Engineer: The surface in question, on a TfoX N-terminal domain-containing protein, is mostly helical, with adjoining loops, and mixes charged side chains with hydrophobic ones. The binder meant to cover it is a nanobody.

The target sequence is: MAYDVELADRIRDVLETTDDLDVPSEVVEKQMFGGLGFLVGGHMAVAAGSRGDLMVRVDPDRAPELLALAHVEPMVMSGRPAEGWLRVAAEGCLEVDDLRRWVEVGLERVRQLPPKPGKG

The starting nanobody is: QVQLVESGGGSVQAGGSLRLSCAASGQPFVQYSYGWFRQAPGKEREGVAALDMITRRTYYADSVKGRFTVSLDNAKNTVYLQMNSLKPEDTALYYCAAVSVGKFTGLDVSGYDYWGQGTQVTVSA

Computed backbone of the complex, before any changes:
């Protein structure tokens, strides 16, 4: 499996059941190397990793403070740190409330971004 | 252990404003979420406002919504409570509280592990 299917299902449940999120009407899933991405407005907000880890898009200005949290590490893509992205280890996503909180971070970041041109 | 010191309390007339500060030390500021609680004489301690450090989402008791704002300053390791349009009913001892960021429960008093000594707010009619 290129991604943790159970984590992906849990992300879908969070997106469908969270009244506190201003979730856009359409979320697009995109399989990628090492994960399953969840896109809003053409921007990937979060992705399910292969080891139960969560990749989260964040405001780069917040990354230093979030990296100080337990179970949070830099996301590395193609051998380089991906600016504006964090990896939350599976231990940081075990409880539904923890997962929901990280998904909120990703969604909030994406809402701040301009829409992508074209089909997204 | 994280240590919390409140300041900014005092006396004010109804309709006035105060800003409370809670200085955190002893542990990294961003490893905790923070809440403000209050206790009036003869009443149970109640949640007033809280901030989830991970999401930056804020939570407020119904009685203070639209009047109070919780915020933070990472550079100063400080959490604030801006209190506007104060009423005599807001008179209480106000506490800053903290909990490990992974255990955040909003406004639930029993969900917080670390407490300051409190700062008195008195609102006169």
């Amino acid at each position: 499996m290129a991604y943790d299917v159970e984590l992906a299902d849990r992300i879908r449940d969070v997106l469908e059941t969270t009244d506190d999120l201003d979730v856009p009407s359409e979320v697009v899933e995109k399989q990628m190397f090492g994960g399953l991405g969840f896109l809003v407005g053409g921007h990937m907000a979060v992705a399910a990793g292969s080891r139960g880890d969560l990749m989260v898009r964040v405001d780069p200005d917040r990354a230093p403070e979030l990296l100080a949290l337990a179970h949070v590490e830099p996301m590395v893509m193609s051998g380089r740190p991906a600016e504006g992205w964090l990896r939350v280890a599976a231990e940081g996503c075990l409880e539904v409330d923890d997962l929901r909180r990280w998904v909120e971070v990703g969604l909030e970041r994406v809402r701040q971004l301009p829409p992508k041109p074209g089909k997204g | 252990q994280v240590q919390l010191v409140e300041s900014g309390g005092g006396s004010v007339q109804a309709g006035g404003s105060l800003r409370l500060s809670c200085a955190a030390s002893g542990q990294p500021f961003v490893q905790y979420s923070y809440g403000w609680f209050r206790q009036a004489p003869g009443k149970e301690r109640e949640g007033v406002a809280a901030l989830d450090m991970i999401t930056r989402r804020t939570y407020y008791a119904d009685s203070v919504k639209g009047r109070f704002t919780v915020s933070l300053d990472n550079a100063k390791n400080t959490v604030y409570l801006q209190m506007n349009s104060l009423k005599p009913e807001d008179t209480a001892l106000y506490y800053c509280a903290a909990v490990s960021v992974g255990k955040f429960t909003g406004l639930d008093v029993s969900g917080y592990d670390y407490w300051g000594q409190g700062t008195q707010v008195t609102v006169s009619a």

How are swaps judged?

Analyst: Every structure and outcome here is computed rather than measured, with each swap's effect inferred from how a model rates the interface. Each variant is compared with the template, the best design so far. Numbering runs sequentially along each chain and follows no antibody scheme.

Engineer: What does V30I do in the binder's CDR1?

Analyst: The starting design has no reliable placement on the target, so V30 has no contacts to assign. Predicted binding is essentially unchanged, and valine stays. The slightly larger isoleucine leaves the placement unresolved.

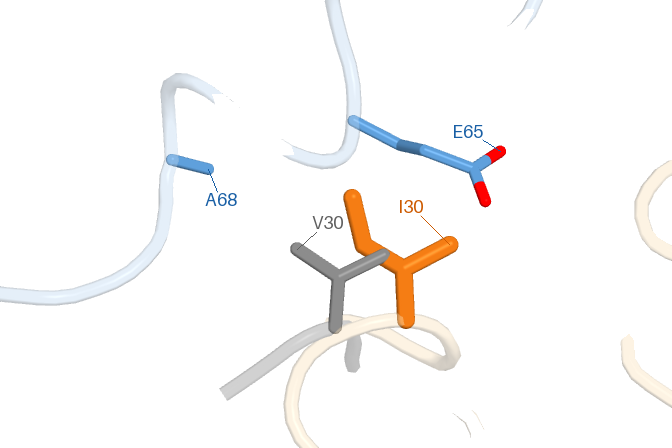
V30I is shown near target E65 and A68, with the old side chain gray, the new one orange and target residues blue. The close-ups each come from a single predicted structure, whose polar contacts are dashed; the discussion ignores those that don't recur across predictions.

Engineer: And V101F in CDR3, where the valine's contacts are likewise unknown?

Analyst: Predicted affinity rises, and this variant becomes the template. The binder now takes a definite position, with its F101 against target L69 and its backbone hydrogen-bonded to target R101. The aromatic ring probably offers the leucine more hydrophobic surface than valine can.

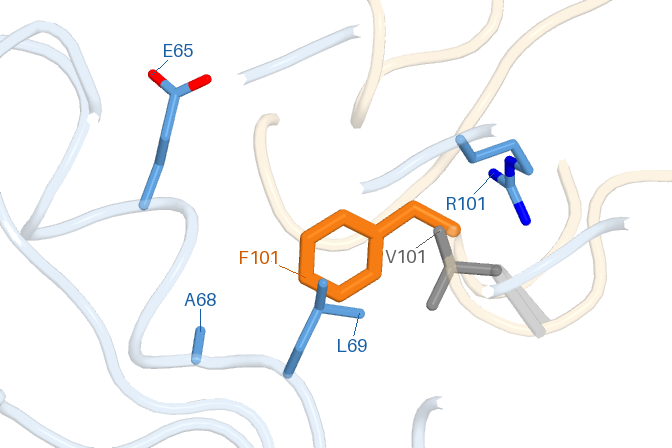
V101F is shown with target E65, A68, L69 and R101.

Engineer: In CDR2, T55 rests against target R101 and E104. What happens with T55D?

Analyst: Predicted binding is much weaker, and the variant has no dependable pose. A likely cause is that aspartate puts a negative charge beside target E104 while giving up threonine's methyl group.

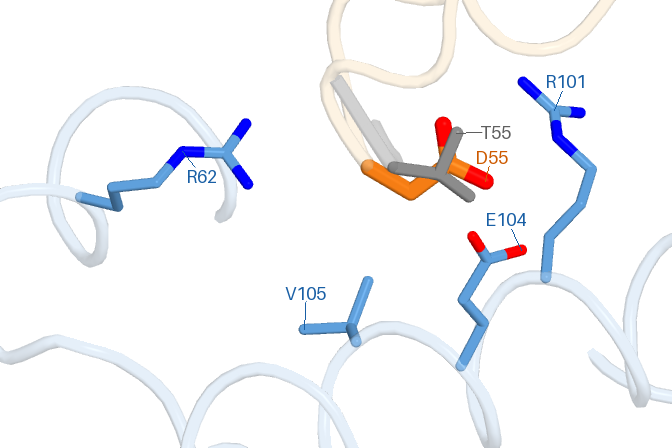
T55D is overlaid on the earlier design's pose, with target R62, R101, E104 and V105.

Engineer: What about R57S, also in CDR2?

Analyst: Binder R57 forms salt bridges with target D20 and E104, lies against D20 and hydrogen-bonds to its backbone. The serine variant ranks lower, and its placement is uncertain. Serine is short and neutral, so it presumably cannot link the two acidic residues.

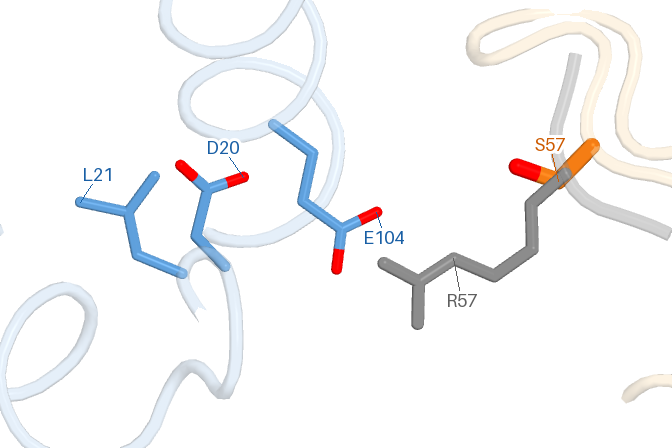
R57S is shown with target D20, L21 and E104.

Engineer: In this template, binder V30 touches target E65. How does V30F fare?

Analyst: It is predicted to bind worse, with no settled pose from which to read contacts. The ring may be too bulky here. Isoleucine makes no difference in the starting design, but that says little about the room available, since neither version has a clear placement.

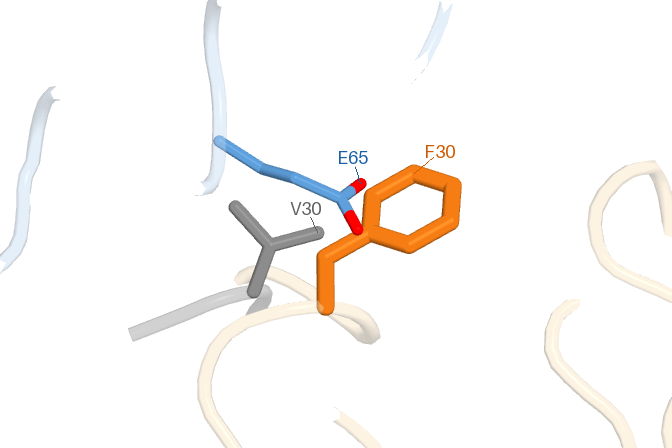
V30F is shown beside target E65.

Engineer: R57Q puts glutamine where arginine pairs with target D20 and E104. What follows?

Analyst: Predicted affinity falls sharply, and the binder cannot be placed with confidence. Glutamine is longer than serine and can donate hydrogen bonds, but it is also neutral. That suggests the position depends on arginine's charge and reach.

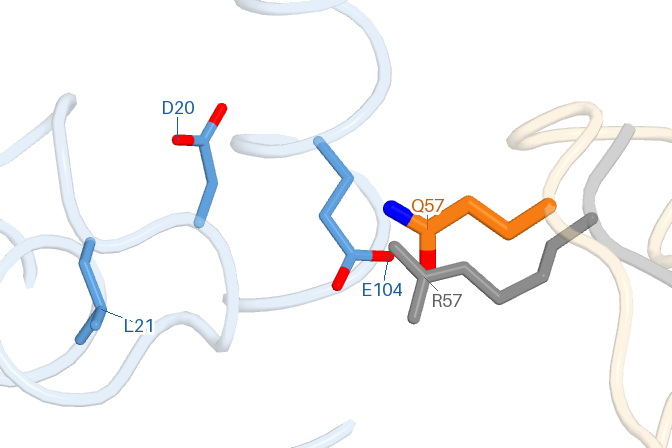
R57Q is shown with target D20, L21 and E104.

Engineer: Binder R56 lies against target R62, one positive charge near another. What does R56L do?

Analyst: The variant ranks about level with the template, so R56 stays. Leucine still touches target R62, and binder G102 gains a backbone hydrogen bond to target R101. Removing the like charge brings no net benefit, perhaps because the repulsion is mild and either side chain supplies the packing.

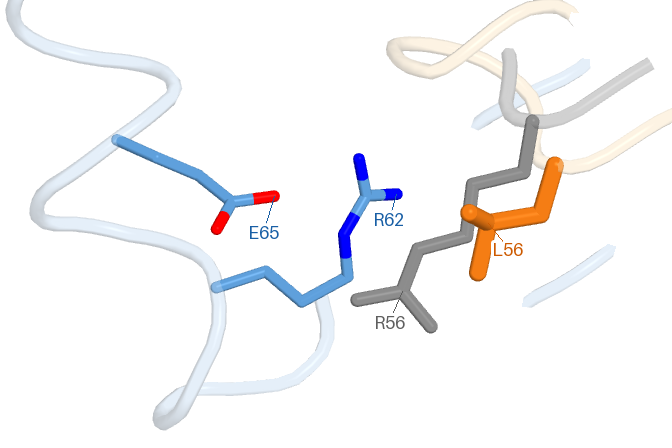
R56L is shown with target R62 and E65.

Engineer: D52 in CDR2 makes a salt bridge with target R101. How does D52Q compare?

Analyst: It ranks far lower, and no trustworthy pose emerges. Glutamine removes the negative charge and lengthens the side chain, so the likely cost is the loss of a well-placed partner for that arginine.

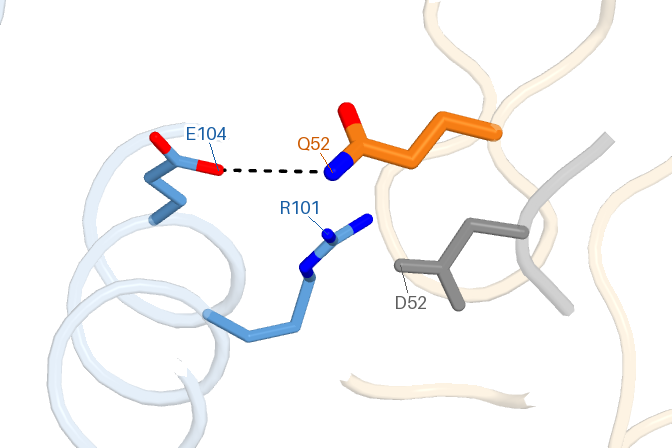
D52Q is shown with target R101 and E104.

Engineer: And R57P, at the arginine that bridges target D20 and E104?

Analyst: Predicted binding is far weaker, with the binder's position left uncertain. Like serine and glutamine, proline cannot form those salt bridges. It also restricts the backbone, which may add to the cost.

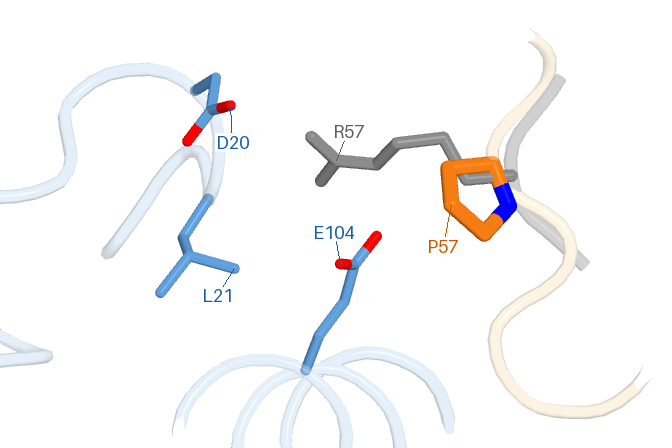
R57P is overlaid on the earlier design's pose, with target D20, L21 and E104.

Engineer: M53 in CDR2 makes a backbone hydrogen bond to target R62. What comes of M53R?

Analyst: Predicted affinity rises greatly, and R53 joins F101 in the template. Arginine keeps the backbone bond, lies along target E65 and forms a salt bridge with it. Elsewhere, binder Q31 gains a hydrogen bond to the backbone of target A68, binder R56 pairs with E65, and binder F101 reaches target A70, while binder I54 loses contact with target L69. The new charge pair plausibly helps seat all three CDRs.

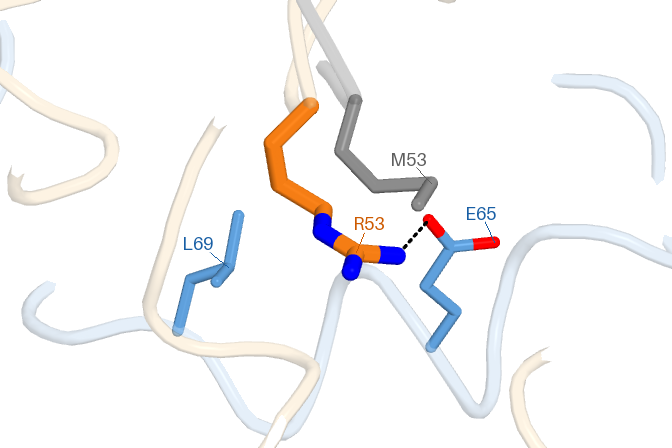
M53R is shown with target E65 and L69.

Engineer: G102 in CDR3 only grazes target D98 and R101. What about G102N?

Analyst: This variant is predicted to bind better, so N102 is carried forward. Asparagine makes the same marginal contact with those two residues, and the contacts do not explain the gain.

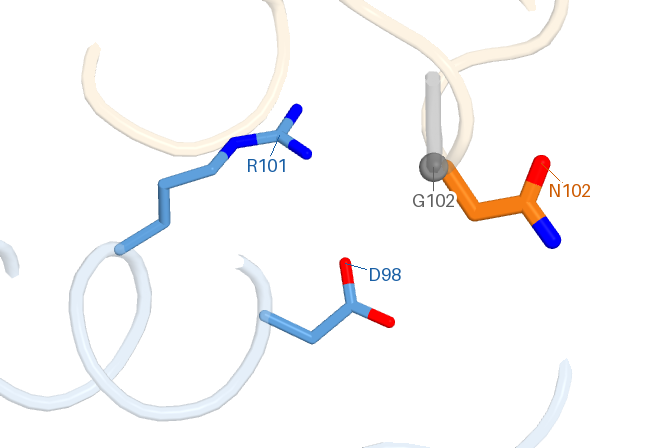
G102N is shown with target D98 and R101.

Engineer: What does I54A change in CDR2?

Analyst: Binder I54 nestles against target R101 and W102 and makes a backbone hydrogen bond to target R62. With alanine, predicted affinity drops steeply. The backbone bond survives, but the side-chain packing goes. Binder Q31 also loses its bond to target A68, and binder R53 and T55 lose their packing against target E65 and R101, respectively. Binder T55 and R57 pick up target E108, with R57 now near the like-charged target R111. Isoleucine's bulk seems to keep the surrounding interface aligned.

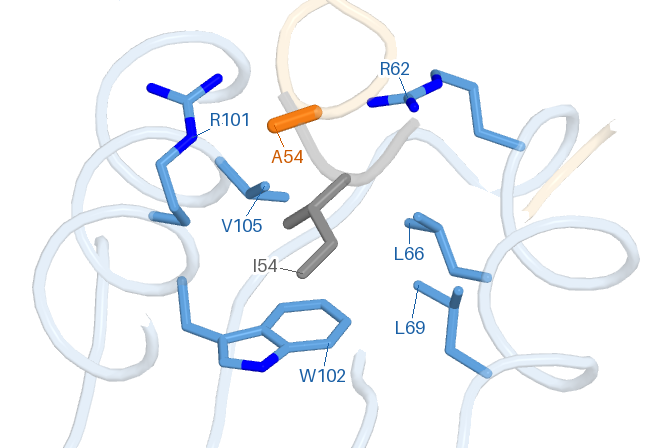
I54A is shown with target R62, L66, L69, R101, W102 and V105.

Engineer: Binder N102 sits at the fringe of target D98 and R101. What is the effect of N102D?

Analyst: Predicted binding holds about steady, and the template keeps asparagine. Aspartate also just brushes those residues, so its charge may be too loosely engaged to matter.

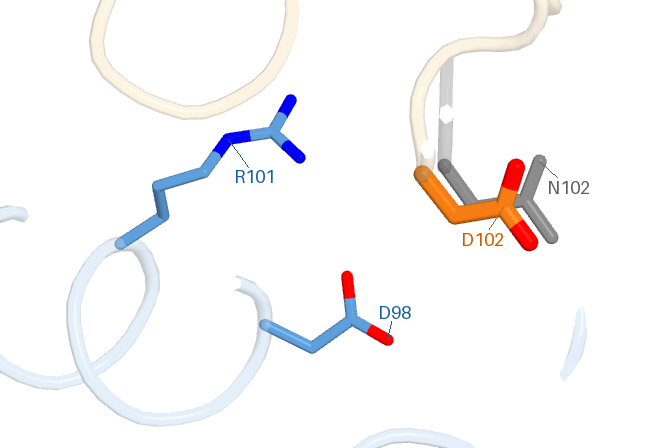
N102D is shown with target D98 and R101.

Engineer: What if R53M restores methionine in the current template?

Analyst: Here binder R53 touches target E65 and L69, with a salt bridge to E65 and a backbone bond to target R62. The reversion ranks much lower. Methionine retains only the backbone bond, and binder F101 loses both its contact with target A70 and its hydrogen bond to target R101. This supports the idea that R53 steadies contacts beyond its own.

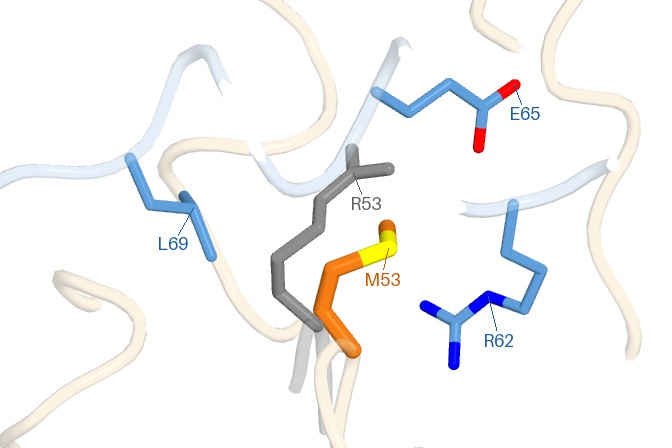
R53M is shown with target R62, E65 and L69.

Engineer: Binder F101 covers target L69 and A70 and makes a backbone bond to target R101. How does F101V come out?

Analyst: It is predicted to bind much worse. Valine keeps the L69 contact and the hydrogen bond but misses A70. Binder I54 regains contact with L69, while binder R53 no longer packs against target E65. The ring's reach across both hydrophobic residues appears to matter.

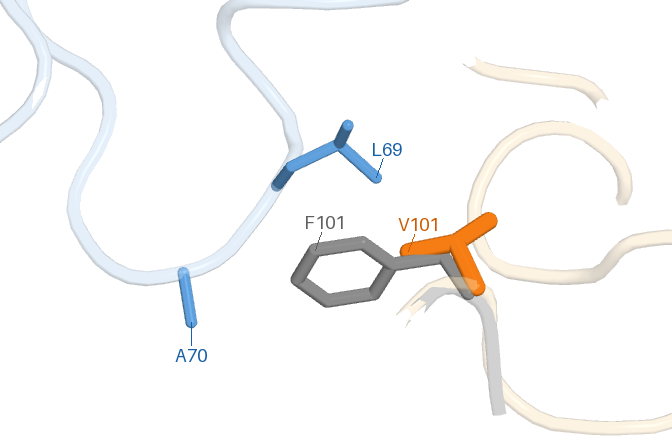
F101V is shown with target L69 and A70.

Engineer: And T55I, where the binder's threonine meets target R101 and E104?

Analyst: Predicted affinity falls a long way. Isoleucine touches the same two residues, but target E65 loses its packing with binder R53 and a hydrogen bond from N74 in the binder's framework. Extra bulk or the missing hydroxyl may shift the loop. Together with the aspartate result, this points to a need for something small, polar and neutral.

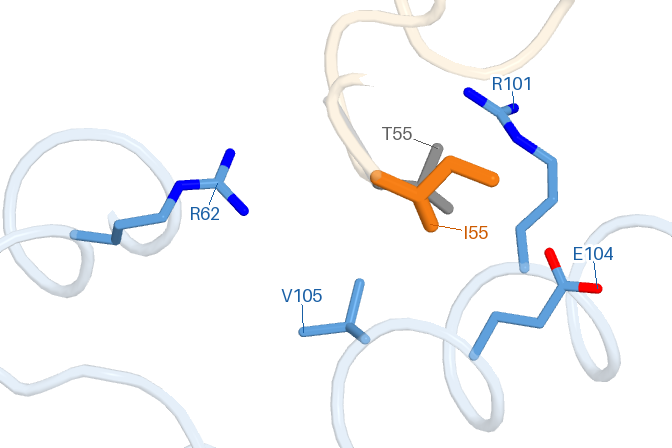
T55I is shown with target R62, R101, E104 and V105.

Engineer: F101I replaces the ring lying on target L69 and A70 with isoleucine. Where does that rank?

Analyst: Far below the template, and without a reliable pose. Isoleucine and valine are both hydrophobic, so that property alone seems insufficient. Both branch close to the backbone and lack phenylalanine's length and flat face.

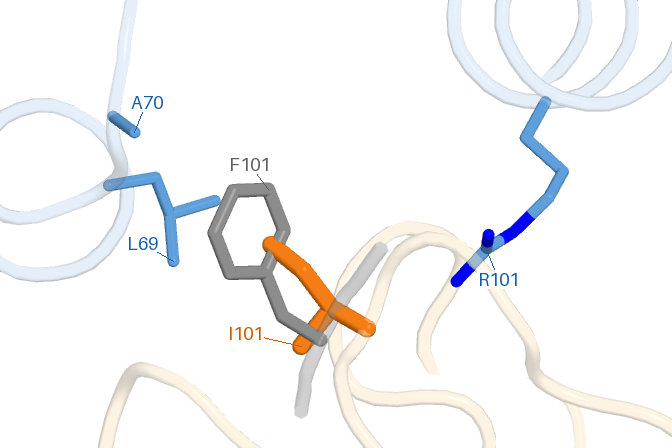
F101I is shown with target L69, A70 and R101.

Engineer: Which design is best overall?

Analyst: The one carrying V101F, M53R and G102N. Its predicted binding is far stronger than the starting design's, and its interface is modelled with confidence.

Its sequence is: QVQLVESGGGSVQAGGSLRLSCAASGQPFVQYSYGWFRQAPGKEREGVAALDRITRRTYYADSVKGRFTVSLDNAKNTVYLQMNSLKPEDTALYYCAAVSFNKFTGLDVSGYDYWGQGTQVTVSA

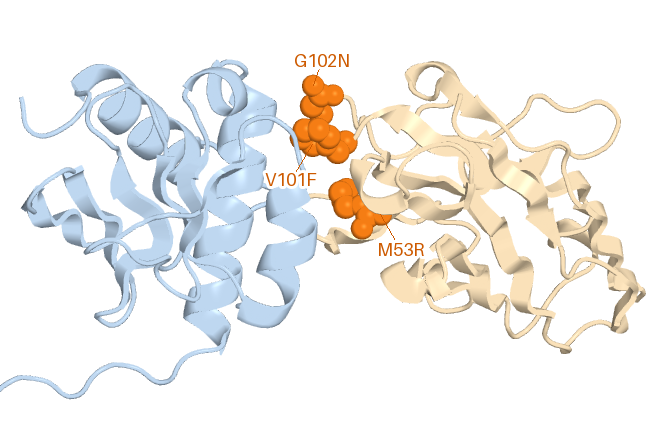
The whole final complex is shown with the target pale blue, the binder pale orange and the side chains changed by M53R, V101F and G102N as orange spheres.

Engineer: So what does this target want from a binder?

Analyst: The predictions favor a CDR2 that complements the target's charges: arginine at 53 for target E65, arginine at 57 for the acidic patch of target D20 and E104, and aspartate at 52 for target R101. Between these, they favor isoleucine's hydrophobic bulk at 54, against target R101 and W102, and a small, neutral threonine at 55. In CDR3, they favor an aromatic ring at 101 spanning target L69 and A70. Asparagine at 102 outranks glycine for reasons the contacts leave open, and aspartate does about as well as asparagine. Binder position 56 tolerates leucine, at least before R53 is present.

The changes to avoid in the binder, according to these predictions, are removing the charge at 52, 53 or 57, shrinking 54 to alanine, putting an acidic or larger hydrophobic residue at 55, placing phenylalanine at 30, and trading the ring at 101 for valine or isoleucine.